Biochemist: The target is the S1 motif domain of exoribonuclease 2 from Actinobacillus succinogenes.

Target sequence: KPEFQAEVQDCMRGGLRVQLLENGASVFVPASTIHPNKEEIQVNSDELAFYINGERRYKIGDIVNIQLTEVKEETRSLIGNLV

Starting minibinder: SMQEIEAELYIRFFQIADILDEEEVLREFKELVRLTKKNGADEVLPEFAEFLVSKKGQGVKGEVLDIVENA

This is the structural model for those sequences.
Amino acid sequence: KPEFQAEVQDCMRGGLRVQLLENGASVFVPASTIHPNKEEIQVNSDELAFYINGERRYKIGDIVNIQLTEVKEETRSLIGNLV
Amino acid sequence: SMQEIEAELYIRFFQIADILDEEEVLREFKELVRLTKKNGADEVLPEFAEFLVSKKGQGVKGEVLDIVENA
Repeated sequence: KPEFQAEVQDCMRGGLRVQLLENGASVFVPASTIHPNKEEIQVNSDELAFYINGERRYKIGDIVNIQLTEVKEETRSLIGNLV
Repeated sequence: SMQEIEAELYIRFFQIADILDEEEVLREFKELVRLTKKNGADEVLPEFAEFLVSKKGQGVKGEVLDIVENA
């Protein structure tokens, strides 16, 4: 399965929005694919950062690697997971 | 599933938040709030509102909160 480098563009409790470095495509990474316990996830809107169990794990500008898992044709959207 | 529904709501929210025209943003956000409530996913709405106000500025806060409450 191919991996893509992406930059974190937004952090929300429901997940991350990332942008692929190679072509600028927007990909949503659901929080459920990052961590199984939603109650352990916090987003600090002042820092624009994603926390798990009180540790900052991602923030806007971070480079991550993802795999695409789904293309939703109805909304023309891409879904992926961090690798 | 509720997880799939919520993912779609976040995706649509991000698309709306990127719109430059404030009047269009508020119109589209109102429709998203209606859709969110229709799907029983109301718990995401405070986060959407907070994000949108942060991104667009405090001047939209009253309208954003009105939409969340009354749409």

Structural biologist: The structures and binding effects are all computed, not measured, and may be mistaken.

Biochemist: What does Glu8Arg/Asp18Trp/Glu47Phe in the binder do to the interaction?

Structural biologist: It is predicted to loosen it greatly, leaving no reliable pose. Binder Glu8 and Asp18 originally form salt bridges with target Lys72 and Arg17, while Glu47 hydrogen-bonds to the target's Arg13 backbone. Removing three acids facing basic residues probably costs too much.

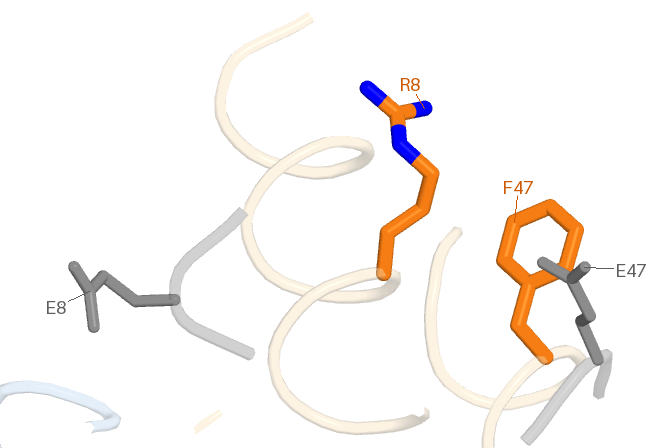
Glu47Phe and Glu8Arg, with the old binder overlaid on the new pose; close-ups show old side chains gray, new ones orange and any target residues blue. In every panel, a dashed line is a polar contact in that particular model; the discussion ignores those that don't recur across predictions.

Biochemist: Is Phe14Tyr/Glu47Lys/Phe51Ile an upgrade over the start?

Structural biologist: No, it's a large predicted downgrade, with no convincing placement. Both binder phenylalanines originally lie against target Asp10 and Met12. Disturbing them could hurt, as could putting lysine beside target Arg13.

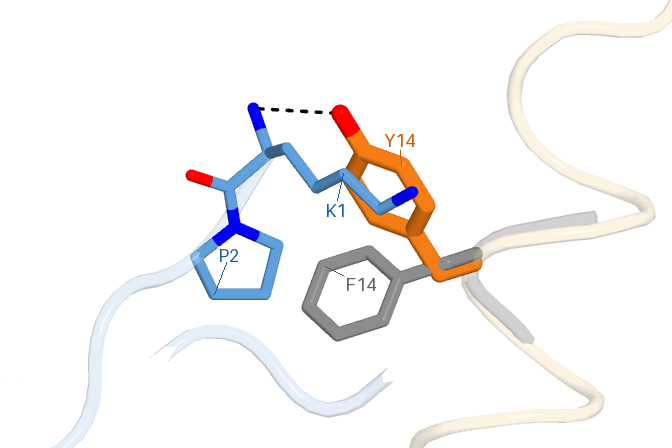
Phe14Tyr in overlay, with target Lys1 and Pro2.

Biochemist: Would Arg12Lys/Glu47Val compromise the binder's hold?

Structural biologist: Yes, severely, in the model. Binder Arg12 only grazes target Thr75, and lysine makes no lasting contact. Val47 still touches target Met12 and Arg13 but lacks the charge and backbone hydrogen bond. Binder Ala7 and Ile11 also lose target Phe28.

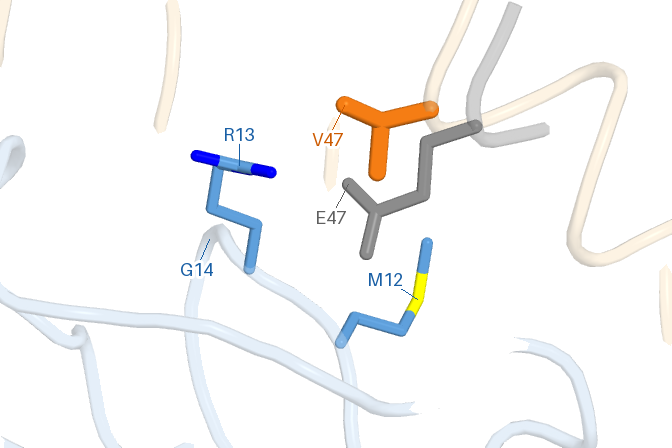
Glu47Val with target Met12, Arg13 and Gly14.

Biochemist: How does Arg12Thr/Glu47Leu affect the interaction?

Structural biologist: It should loosen it sharply; no dependable pose emerges. Again a hydrophobic residue replaces the acid beside target Arg13. That seems the likelier cause, though losing binder Arg12 may contribute.

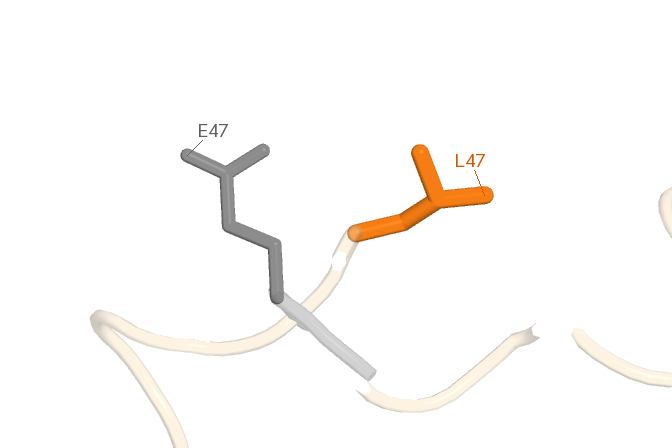
Glu47Leu, with the old binder overlaid on the new pose.

Biochemist: Is Tyr10Ser/Arg12Tyr/Phe14Glu an upgrade?

Structural biologist: No, a steep computed downgrade, without a trustworthy pose. Binder Tyr10 and Phe14 normally cover target Met12 and Phe28, and serine and glutamate are presumably too small or polar for that greasy surface.

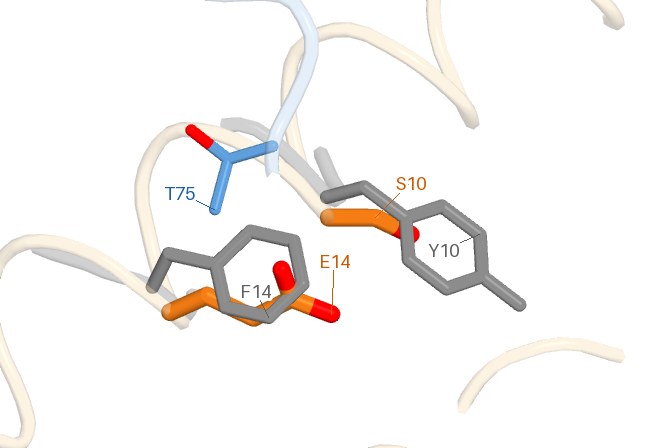
Phe14Glu and Tyr10Ser in overlay, with target Thr75.

Biochemist: Would Ala7Asn/Glu8Asp/Ser54Ala compromise the hold?

Structural biologist: Unlikely; the hold is predicted to tighten, and this becomes the working design. Binder Asn7 keeps alanine's contact with target Phe28 and also reaches Pro30. Asp8 retains the salt bridge to target Lys72, while binder position 54 stays off the interface. The extra reach may help, but no mutation is isolated.

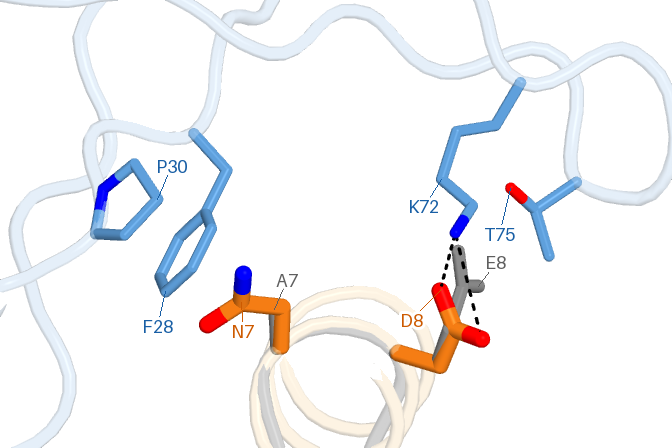
Ala7Asn and Glu8Asp with target Phe28, Pro30, Lys72 and Thr75.

Biochemist: What does Asn7Met/Phe14Val/Phe51His do to the interaction?

Structural biologist: Nothing notable; the modelled interaction holds, and the working design stays. Met7 trades target Phe28 for Lys72. The smaller Val14 loses target Asp10, but His51 hydrogen-bonds to it, so gains may offset losses.

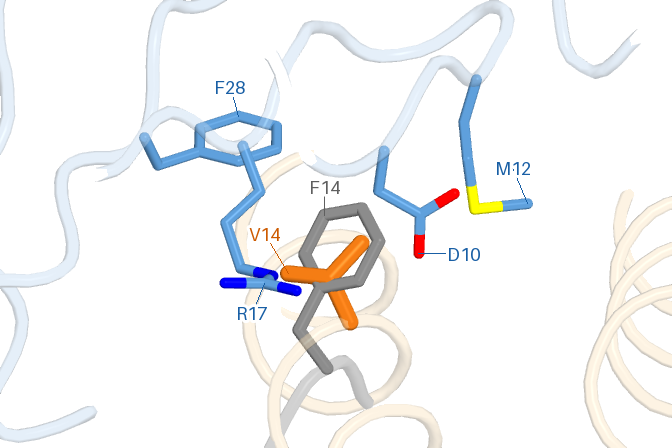
Phe14Val with target Asp10, Met12, Arg17 and Phe28.

Biochemist: Is Asn7Leu/Phe48Thr an upgrade over the working design?

Structural biologist: No, it's a major predicted downgrade, with no credible pose. Binder Phe48 rests against target Met12, and threonine probably cannot replace that ring. Leucine might also disturb the contact with target Phe28 and Pro30.

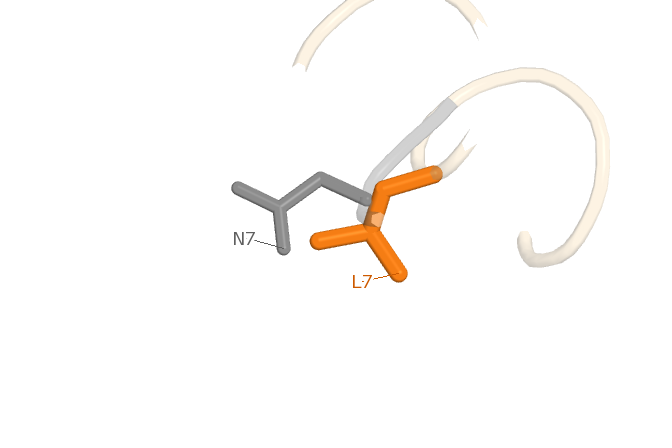
Asn7Leu, with the old binder overlaid on the new pose.

Biochemist: Would Gln3Glu/Arg27Lys/Leu65Glu compromise the hold?

Structural biologist: Unlikely; the computed hold is about the same, and the variant isn't kept. Binder position 3 goes from touching target Ser32 to hydrogen-bonding with it, and the other two make no steady contact. Salt bridges to target Lys72 and Lys38 drop out.

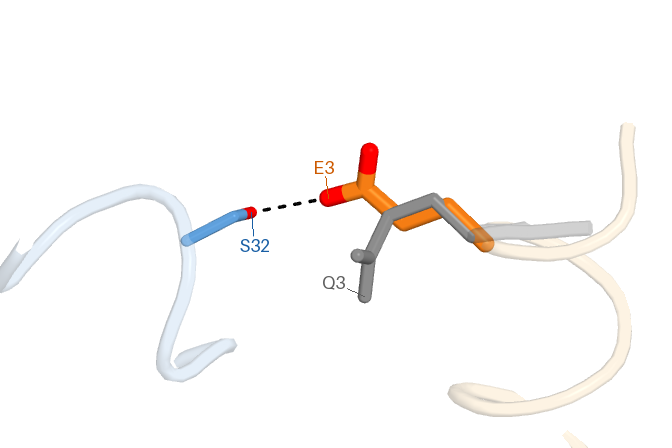
Gln3Glu with target Ser32.

Biochemist: Tell me what Asn7Asp/Phe13Leu/Glu50Asp does to the interaction.

Structural biologist: Little, by prediction, so it is set aside. Asp7 keeps target Phe28 and Pro30, Leu13 keeps target Met12, and Asp50 gives up only a marginal contact with target Ser45. Similar packing may explain the tie.

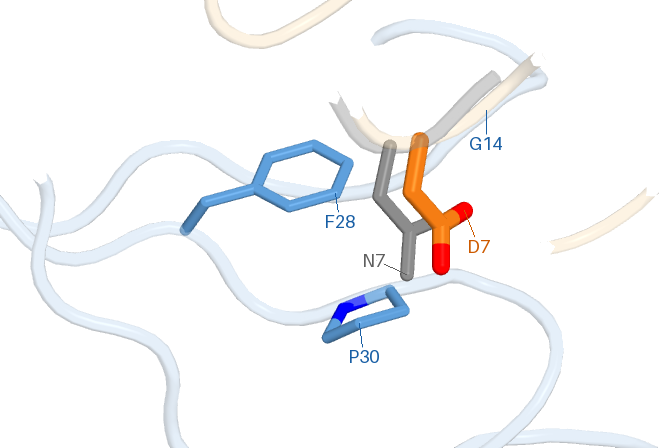
Asn7Asp with target Gly14, Phe28 and Pro30.

Biochemist: Is Asn7Asp/Glu47Asp an upgrade?

Structural biologist: No, it's a predicted sideways move and isn't carried forward. Binder Asp7 sits much as asparagine does. Asp47 loses target Met12 and the backbone hydrogen bond but forms a salt bridge with target Arg13, suggesting that charge matters more here than length.

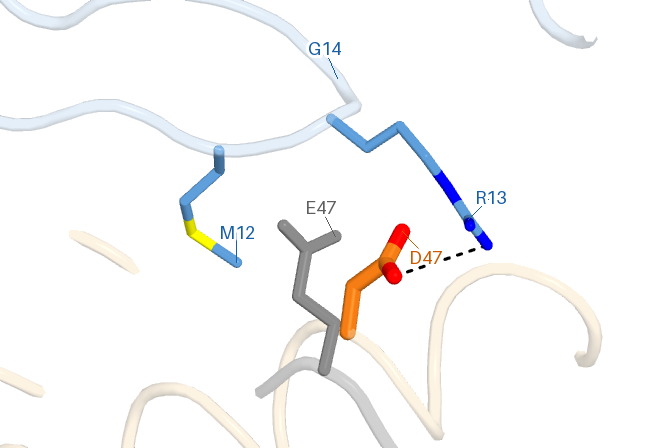
Glu47Asp with target Met12, Arg13 and Gly14.

Biochemist: Would Asp18Trp/Phe51Tyr compromise the hold?

Structural biologist: Unlikely; it is expected to stay level, leaving the working design unchanged. Trp18 exchanges the salt bridge with target Arg17 for packing against it, and both new side chains hydrogen-bond to target Asp10, which may compensate.

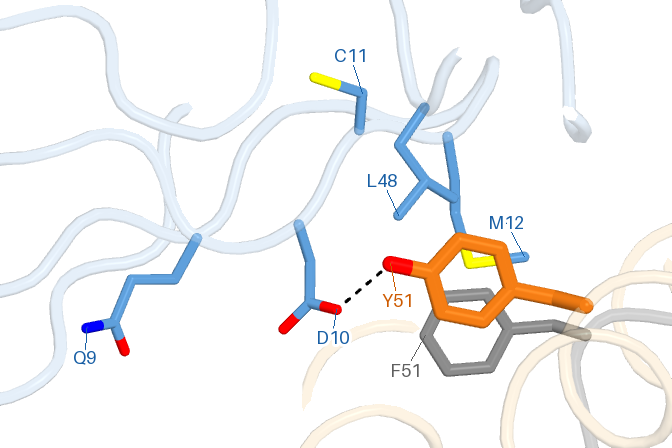
Phe51Tyr with target Asp10, Met12 and Leu48.

Biochemist: What does Glu23Asp/Glu47Asp do to the interaction?

Structural biologist: It tightens it slightly in the model and becomes the working design. Binder position 23 has no steady contact either way. Asp47 still lies against target Arg13 but loses Met12 and the backbone hydrogen bond. These contacts don't explain the gain.

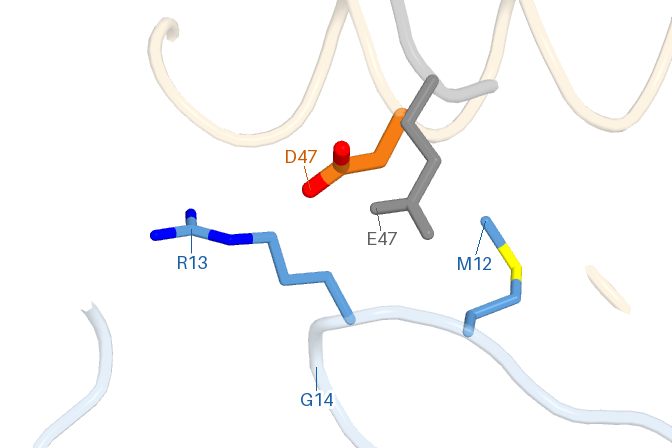
Glu47Asp beside target Met12, Arg13 and Gly14.

Biochemist: Is Glu43Asp an upgrade?

Structural biologist: No, a computed sideways move, so binder Glu43 stays. The shorter acid loses the salt bridge to target Lys38, which apparently contributes little.

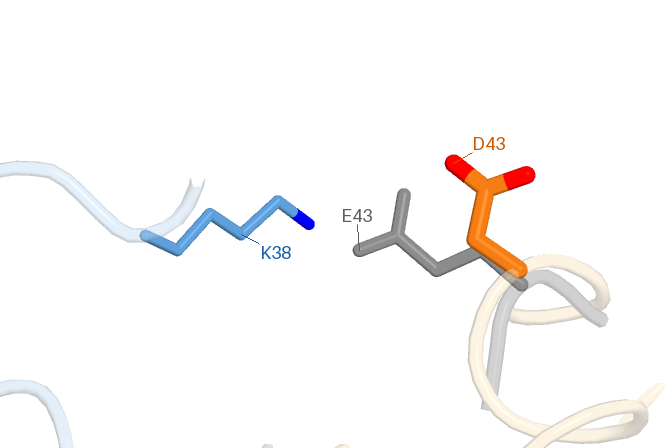
Glu43Asp with target Lys38.

Biochemist: Would Phe13Met compromise the hold?

Structural biologist: Unlikely; the predicted hold tightens, and Met13 joins the working design. Like phenylalanine, it touches target Met12, but binder Phe14 now also reaches target Cys11 and Leu16. Flexible methionine may let the neighbouring ring settle closer.

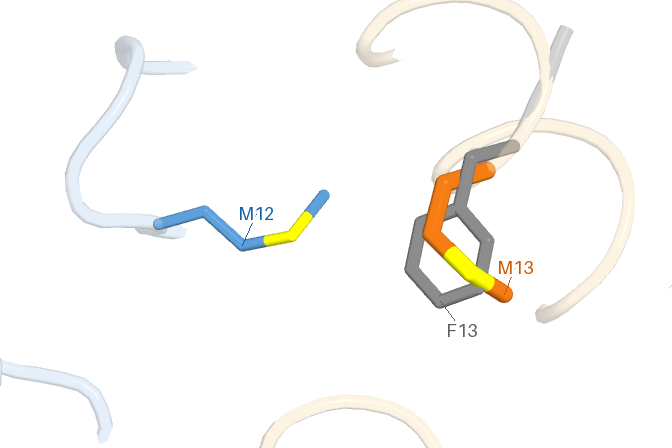
Phe13Met with target Met12.

Biochemist: How does Ile11Tyr affect the interaction?

Structural biologist: It is predicted to loosen it, so isoleucine stays. Binder Ile11 nestles against target Phe28, Ser77 and Ile79. Tyrosine reaches target Val27 and Leu78 and hydrogen-bonds to the Ser26 backbone, but abandons Phe28 and Ile79. The compact hydrophobic fit seems worth more.

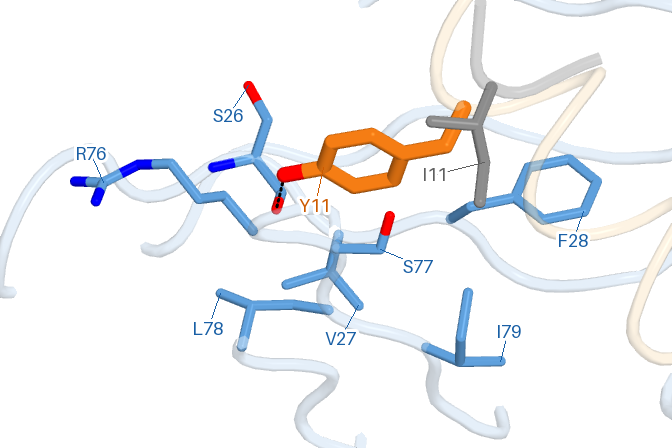
Ile11Tyr with target Ser26, Val27, Phe28, Ser77, Leu78 and Ile79.

Biochemist: Is Ile11Phe/Met13Leu/Phe51Trp an upgrade?

Structural biologist: No, it's a large modelled downgrade. Phe11 adds target Val27 and Leu78, Leu13 only brushes target Met12, and Trp51 hydrogen-bonds to target Asp10 but loses Leu48. The binder shifts, perhaps pushed by the bulkier rings.

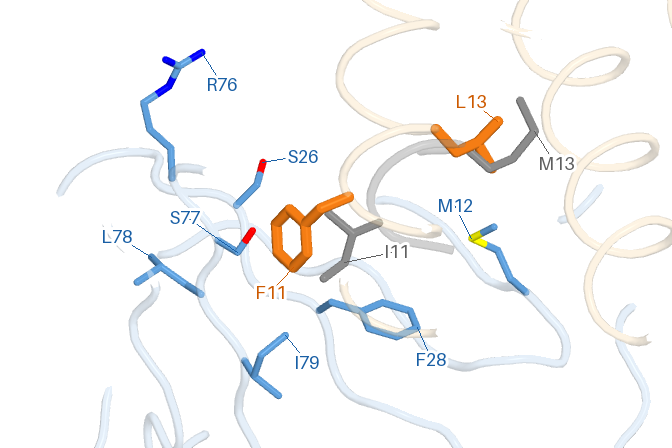
Ile11Phe and Met13Leu with target Met12, Phe28, Ser77, Leu78 and Ile79.

Biochemist: Which design comes out best overall?

Structural biologist: The one carrying Ala7Asn/Glu8Asp/Phe13Met/Glu23Asp/Glu47Asp/Ser54Ala. It is predicted to bind far better than the start, with a confidently modelled interface.

Final sequence: SMQEIENDLYIRMFQIADILDEDEVLREFKELVRLTKKNGADEVLPDFAEFLVAKKGQGVKGEVLDIVENA

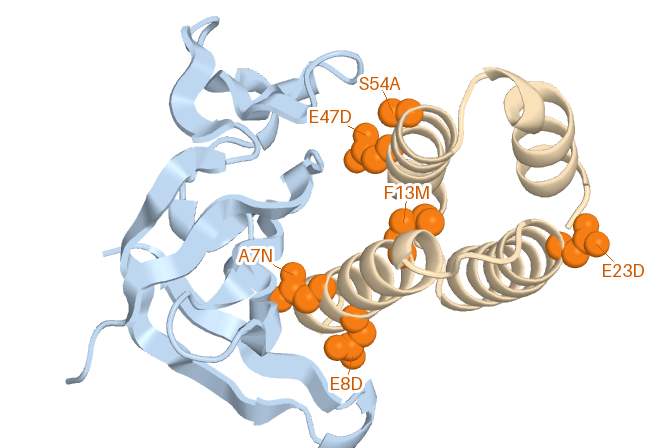
The final complex, with the target pale blue, the binder pale orange and side chains that differ from the start as orange spheres.

Biochemist: What does this target want from a binder?

Structural biologist: The predictions favor hydrophobic cover over target Met12 and Phe28, supplied by the binder's first and third helices. That means rings at binder positions 10, 14, 48 and 51, compact isoleucine at 11 and flexible methionine at 13. There is some latitude, since Val14, His51 and Tyr51 each appear in variants that hold level.

Around that core, they favor a binder residue at 7 that reaches target Pro30, such as asparagine, and an acid at 47 beside target Arg13. Binder acids at 8, 18 and 43 pair with target Lys72, Arg17 and Lys38, though those bridges look expendable.

They argue against aromatic bulk at binder position 11, small polar replacements for Tyr10 or Phe48, a charge at 14, and losing the acid at 47. Of those warnings, only Ile11Tyr rests on a lone mutation; the rest are inferred from combinations.